# A helical minibinder against a primase/polymerase domain protein

A threonine on a target loop, approached by both binder helices, was the most distinctive residue of the site. The target was a DNA primase/polymerase bifunctional N-terminal domain-containing protein from a Caulobacteraceae bacterium. Every structure and effect described here was computed, and none was measured.

Target sequence: MTDDLFALLEQGAACVCLARNDKRPLGTAWNTLATSTADVIAGWLGDGYNLGILLGHGNLIDVEYDDEGGRQTLERLGLLSIRTPTWASGRGEHRLFRLAGPLPAMGWRKVGGAEIRIGGKPAQSVLPPSRHPSGRLYEWLISPLQCAPSAVTLADLGL

Starting binder, 65 residues: QELDELFGKLEHYRDLFASTRDEFDELRRNPEEFSPIEIRILAQSAIAVPEQFRDFLRSYLARLQ

Backbone model:
């Protein structure tokens, strides 16, 4: 279990177990099986499972883009200039924010070229050190050790 | 409408119970494809679904006062 994950858990994250080399959460009630218990998470990772963050828990949300159009959306909204935990995916980035105020009753929304996962209905995002189906590892670009999730409003997200 | 919420939740949990059954049917059919961790997760999930439903019903009944 890495120091990055310990820092993320200290910042209010809860994690779910994902299938190996996949983003599919395990179990019908996967969202209620989310845990912040480091030993449990270490057990999943030790057996080669992938890891996801339960969005909405701790008001943590994910803003993802996977191409230049999505990146331009984040730039237009002023979100690229905000330092926040960021990790690579196959072709893009996930950026973790803390939503100011109550969670709206939505799982995710597309805003321009970006996907925003909020978690008012069950949603999760794959985390490092998960393995993409292509064999690539998800890697932190800006670690939760380097900064805490920055606060944003729904208006900041274009919502 | 309180009744719309109730029926929506009933349909939701009906679907979750069916999915839980399907997961255990797959385990029964192909037990060697499941690790001890996966079996634990399926069992925990199977416990969580009726507990969530019970908690919803208790909250719903409390609001009928």
């Amino acid at each position: 279990m890495t120091d990055d994950l310990f820092a993320l858990l200290e910042q209010g994250a809860a994690c779910v177990c994902l299938a190996r080399n996949d983003k599919r959460p395990l179990g019908t009630a996967w969202n209620t099986l989310a845990t912040s218990t480091a030993d449990v998470i270490a057990g999943w990772l030790g057996d080669g499972y992938n890891l996801g963050i339960l969005l909405g828990h701790g008001n943590l949300i994910d803003v993802e883009y996977d191409d230049e159009g999505g990146r331009q959306t984040l730039e237009r909204l002023g979100l690229l200039s905000i330092r926040t935990p960021t990790w690579a995916s196959g072709r893009g980035e996930h950026r973790l924010f803390r939503l100011a105020g109550p969670l709206p009753a939505m799982g995710w929304r597309k805003v321009g070229g970006a996907e925003i996962r909020i978690g008012g209905k069950p949603a999760q995002s794959v985390l490092p050190p998960s393995r993409h189906p292509s064999g690539r590892l998800y890697e932190w670009l800006i670690s939760p050790l380097q900064c805490a999730p920055s606060a944003v409003t729904l208006a900041d997200l274009g919502l | 409408q309180e009744l719309d919420e109730l029926f929506g939740k009933l349909e939701h949990y009906r679907d979750l119970f069916a999915s839980t059954r399907d997961e255990f049917d797959e385990l029964r059919r192909n037990p060697e494809e499941f690790s001890p961790i996966e079996i634990r997760i399926l069992a925990q999930s199977a416990i969580a679904v009726p507990e969530q439903f019970r908690d919803f019903l208790r909250s719903y009944l409390a609001r009928l006062q």

That threonine, T28, met binder L16, S19 and E23 from helix 1 and S45 from helix 2. Binder S35, I37 and E38 gathered around target Y49, while binder I41, Q44 and Q52 continued the interface along helix 2. Each round made a change to the working design, the best binder up to that point, and was judged against it.

## Round 1: T20→V

Binder T20, in helix 1, only grazed target T28 before it was changed to valine. The predicted effect was positive, and V20 entered the working design. Valine packed against T28, probably helped by having a methyl group in place of the hydroxyl. Binder S19 gained a hydrogen bond to T28 and S45 gained packing there, although E23 lost its backbone bond to T28 and its packing against target G27 and T28.

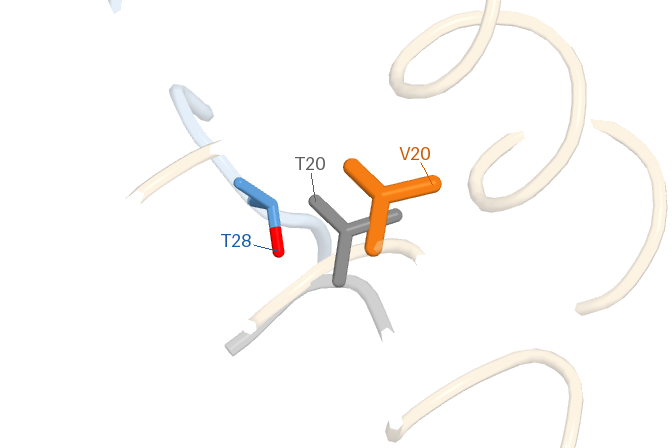
T20→V beside target T28, with the old side chain in gray, the new one in orange and the target in blue. These views use one predicted model apiece and draw its polar contacts as dashes; the text goes by what most predictions agree on, which may be fewer bonds.

## Round 2: S45→D

Aspartate replaced binder S45, which lay against target T28 and hydrogen-bonded to its backbone. The variant scored far below the working design and could not be placed reliably on the target. A larger, charged group may be hard to accommodate so close to the loop backbone.

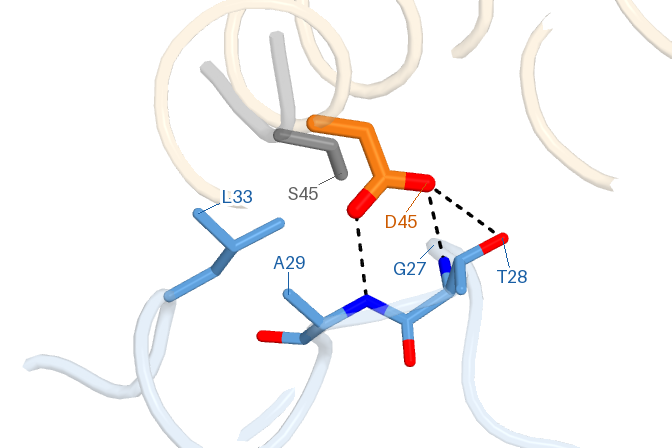
S45→D with target G27, T28, A29 and L33.

## Round 3: E38→D

Binder E38, in helix 2, packed against target Y49 and hydrogen-bonded to it. Shortening it to aspartate was predicted to be strongly deleterious, and no dependable binding arrangement emerged. Because the charge was preserved, the loss of reach was the likelier cause.

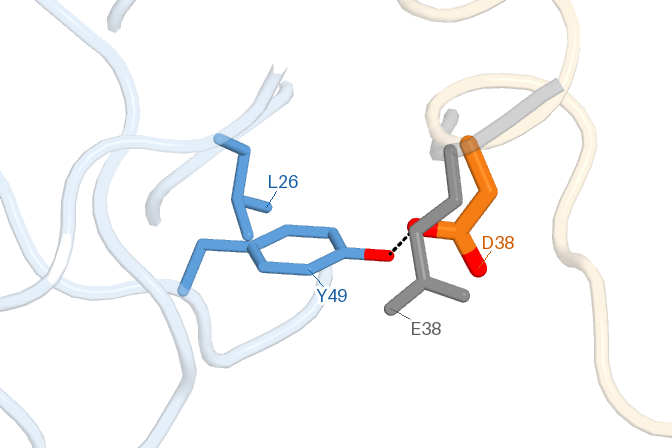
E38→D near target L26 and Y49.

## Round 4: I41→M

Methionine was substituted for binder I41, which rested on target C17 and L26. The result was expected to be a much weaker binder, and its position on the target was uncertain. This hydrophobic patch may prefer a compact, branched side chain to a longer, flexible one.

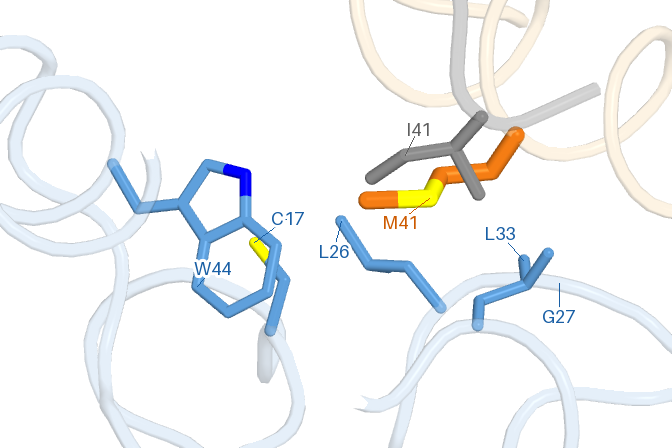
I41→M among target C17, L26, G27, L33 and W44.

## Round 5: E38→P

Binder E38, the hydrogen-bond partner of target Y49, was next changed to proline. The predicted effect was strongly negative, with no well-defined complex. Proline cannot reproduce glutamate's side-chain bond, and it may also have strained helix 2.

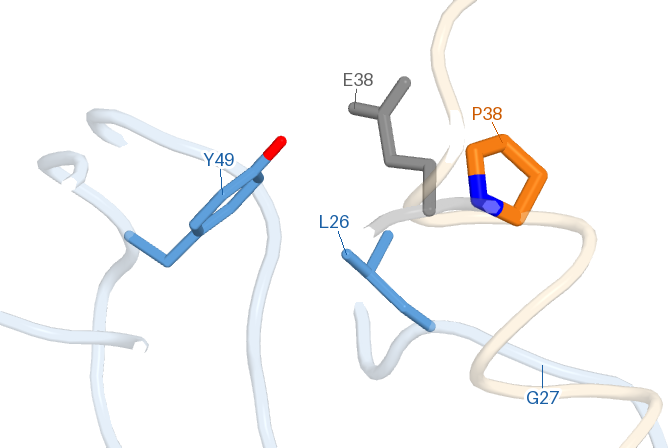
E38→P overlaid on the earlier design's pose, with target L26, G27 and Y49.

## Round 6: S45→A

Changing binder S45 to alanine removed the hydroxyl from a residue bonded to the backbone of target T28. This gave a far poorer predicted binder with no trustworthy placement. Small size alone seemed insufficient, suggesting that the hydroxyl mattered.

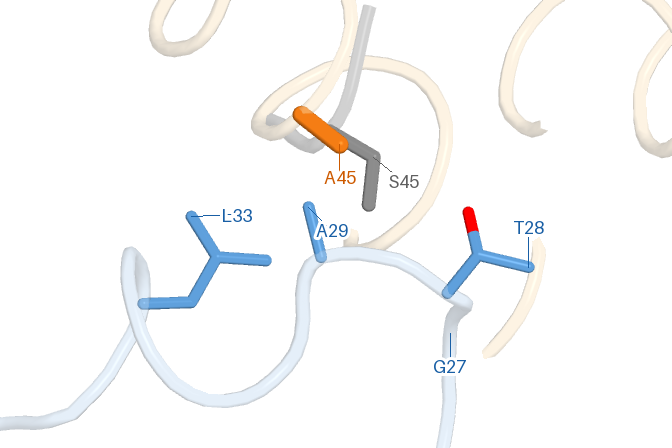
S45→A facing target G27, T28, A29 and L33.

## Round 7: E38→W

Tryptophan took the place of binder E38 beside target Y49. The variant scored far below the working design, and its binding mode was unresolved. Together with the aspartate and proline results, this suggested a need for both glutamate's length and its carboxylate.

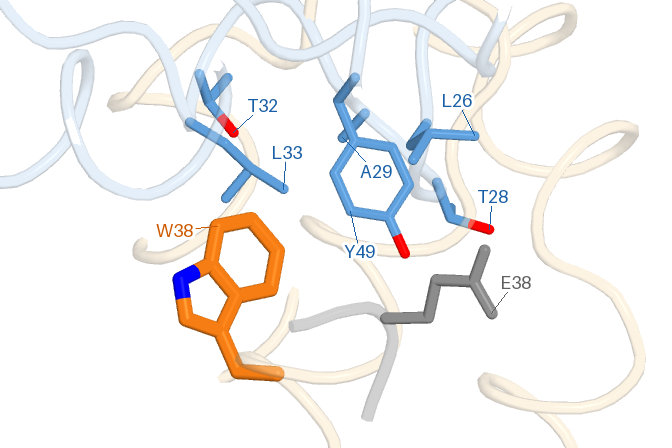
E38→W superimposed on the earlier design's pose, with target residues including L26, T28 and Y49.

## Round 8: Q44→I

Binder Q44, which leaned on target L33 from helix 2, became isoleucine. The change was predicted to be highly deleterious and left no reliable contacts to inspect. Although leucine is a hydrophobic partner, a side chain branching close to the backbone may have fitted poorly here.

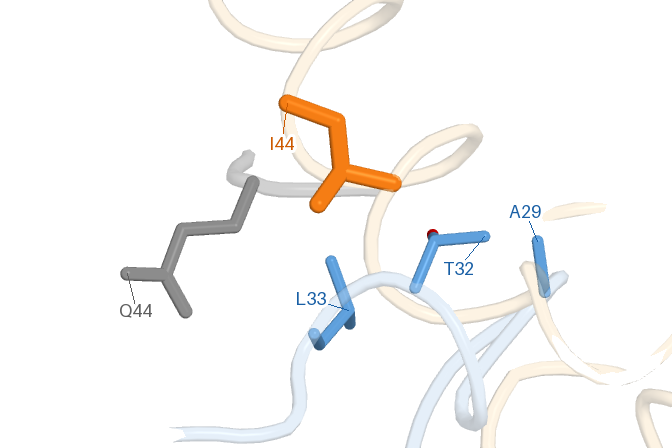
Q44→I laid over the earlier design's pose, with target A29, T32 and L33.

## Round 9: I37→L

Binder I37, early in helix 2, touched target W44, D47 and Y49 and was exchanged for its isomer leucine. The predicted effect was negative, so isoleucine stayed. Leucine still met both aromatic residues but no longer D47, and binder Q52 stopped packing against target T32. New hydrogen bonds from binder E23 and S45 to the target backbone, at T28 and A29 respectively, apparently did not offset a poorer fit.

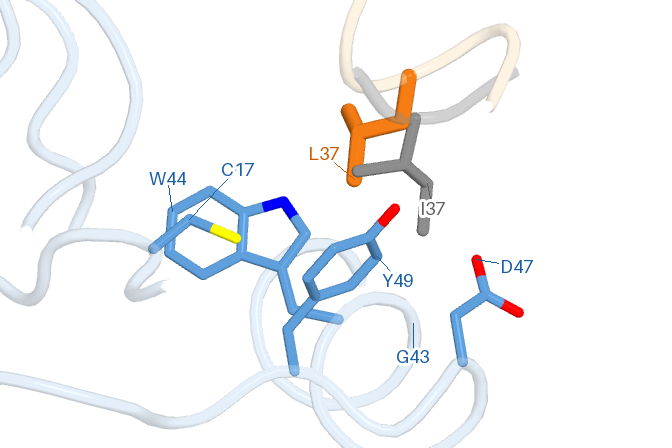
I37→L with target C17, G43, W44, D47 and Y49.

## Round 10: L16→F

In helix 1, binder L16 lay against target T28 and was enlarged to phenylalanine. The change was predicted to be neutral and was not kept. The ring reached target A29 as well as T28, but binder S19 lost its packing on T28, so gain and loss may have cancelled.

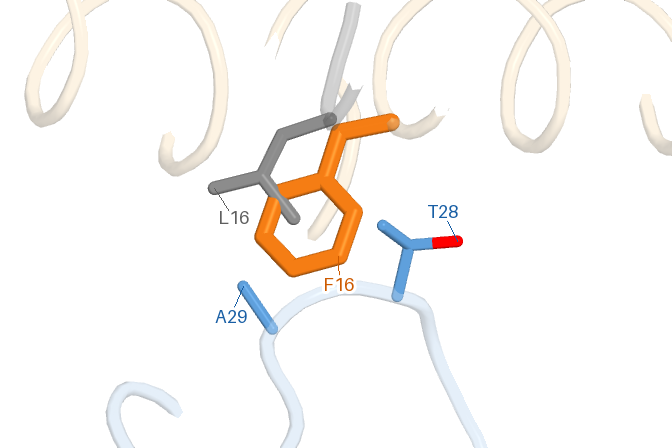
L16→F next to target T28 and A29.

## Round 11: L6→F

Binder L6, a helix 1 residue without persistent target contact, was also changed to phenylalanine. The variant scored about level with the working design, which kept leucine. F6 likewise stayed off the target, probably explaining the indifference, though binder S19 again lost packing against target T28.

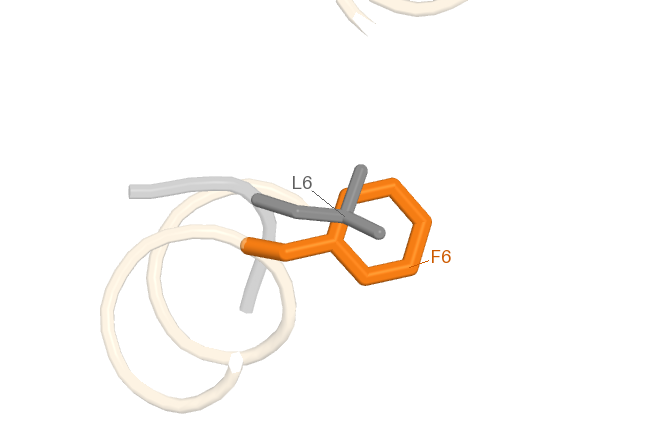
L6→F, with no target residue near enough to show.

## Round 12: Q52→N

Binder Q52, in helix 2, hydrogen-bonded to target T32 and packed against it. Shortening it to asparagine was predicted to be beneficial, and N52 was carried forward with V20. The new side chain only brushed target A29 and T32, so the contacts did not explain the gain.

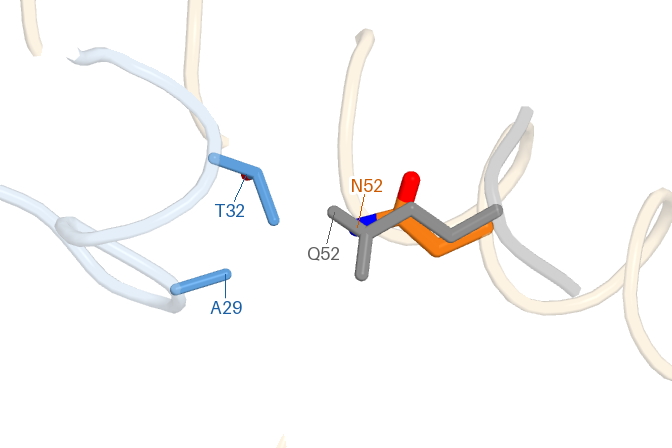
Q52→N beside target A29 and T32.

## Round 13: K9→G

Glycine replaced binder K9, which sat in helix 1 and made no lasting contact with the target. The variant was expected to be a much weaker binder and had no convincing docked position. Glycine favors helices poorly, so it may have destabilized the fold supporting the interface.

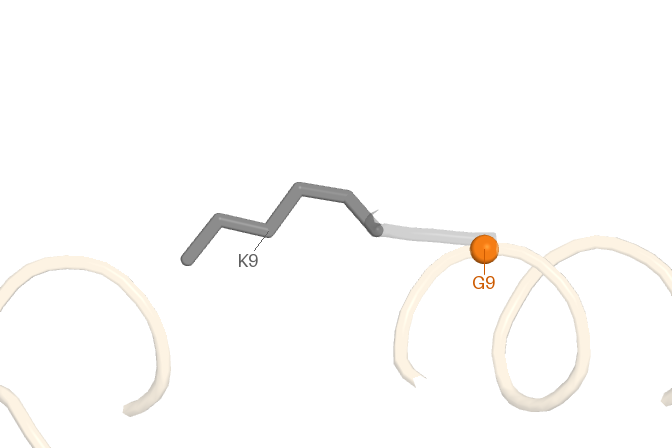
K9→G overlaid on the earlier design's pose, with no target residue close enough to draw.

## Round 14: S35→M

Binder S35, in the loop between the helices, hydrogen-bonded to target Y49 and was changed to methionine. The predicted effect was strongly negative, and the complex became uncertain. Loss of the hydroxyl, added bulk or both could have been responsible.

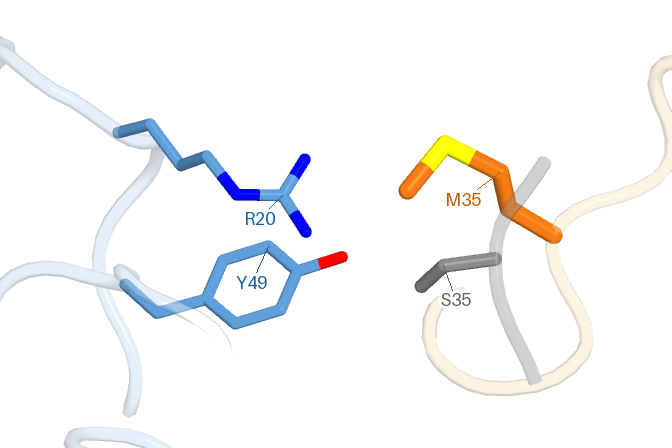
S35→M placed on the earlier design's pose, near target R20 and Y49.

## Round 15: S45→L

Leucine was tried in place of binder S45, against target T28 and its backbone. It produced a far poorer predicted binder whose orientation could not be established. Leucine lacks a hydroxyl, as alanine does, and probably also crowded the target loop.

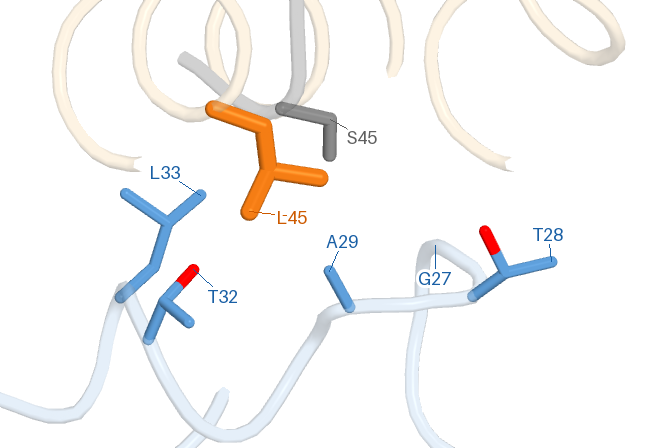
S45→L with target G27, T28, A29, T32 and L33.

## Round 16: L42→I

Binder L42, in helix 2, had no consistent target contact and was changed to isoleucine. The variant scored above the working design and replaced it. I42 did not engage the target either, but binder E23 recovered its packing against target G27 and T28 and its bond to the T28 backbone. Altered packing within the binder may have positioned helix 1 more favorably.

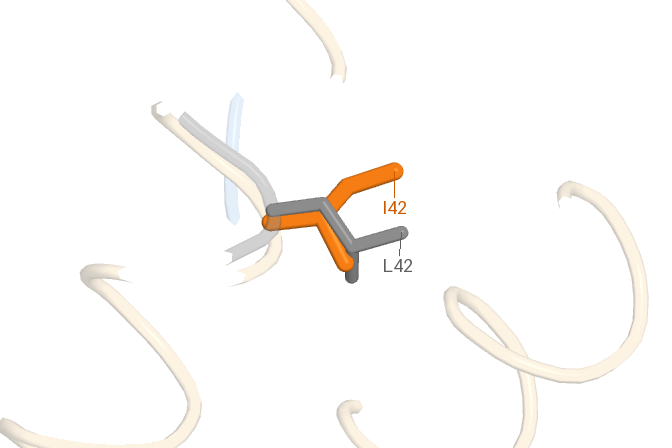
L42→I, with no target residue within drawing distance.

## Round 17: S45→D

Aspartate was tried again at binder S45, which now packed against target T28 and A29 and bonded to the backbone of both. The change was predicted to be strongly deleterious and was dropped. This time contacts could be read: D45 kept those backbone bonds and packed against target G27 and T28. However, binder S19 lost its bond to T28, and E23 its packing on G27 and T28. The carboxylate may have disturbed these neighbors or been costly to bury.

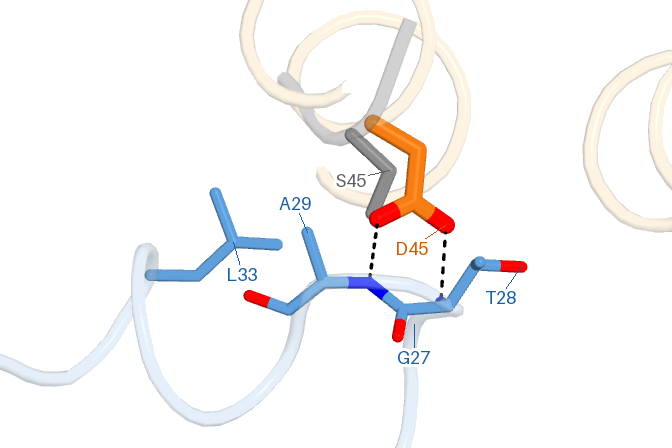
S45→D alongside target G27, T28, A29 and L33.

## The resulting design and the target's preferences

The best design carried T20→V/L42→I/Q52→N. It was a far better predicted binder than the starting sequence, and its interface was modelled with confidence.

Final sequence: QELDELFGKLEHYRDLFASVRDEFDELRRNPEEFSPIEIRIIAQSAIAVPENFRDFLRSYLARLQ

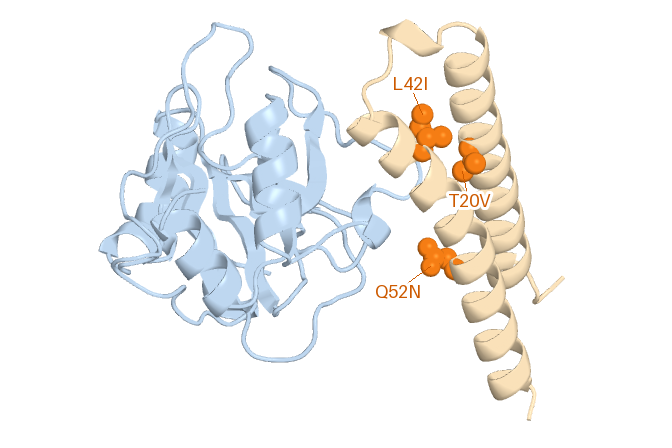
The final complex, with the target in pale blue, the binder in pale orange and the changed side chains as orange spheres.

Around target T28, the predictions favored nonpolar packing from binder L16 and V20 combined with hydrogen bonds from S19, E23 and S45. Binder position 45 appeared to need a small, uncharged side chain with a hydroxyl. At target Y49, they favored hydrogen bonds from binder S35 and a full-length E38, with I37 also covering target W44 and D47. Branched binder I41 suited target C17 and L26, and binder Q44 suited target L33. At target T32, binder A48 supplied packing and N52 ultimately formed a hydrogen bond, while I42 seemed to help indirectly.

The predictions argued against alanine, leucine or aspartate at binder position 45, and against aspartate, proline or tryptophan at 38. They also disfavored methionine at 35 or 41, leucine at 37, isoleucine at 44 and glycine at 9, and larger aromatic side chains at 6 or 16 added nothing. What they favored was conservative adjustment of shape around the hydrogen-bonding residues that held target T28 and Y49.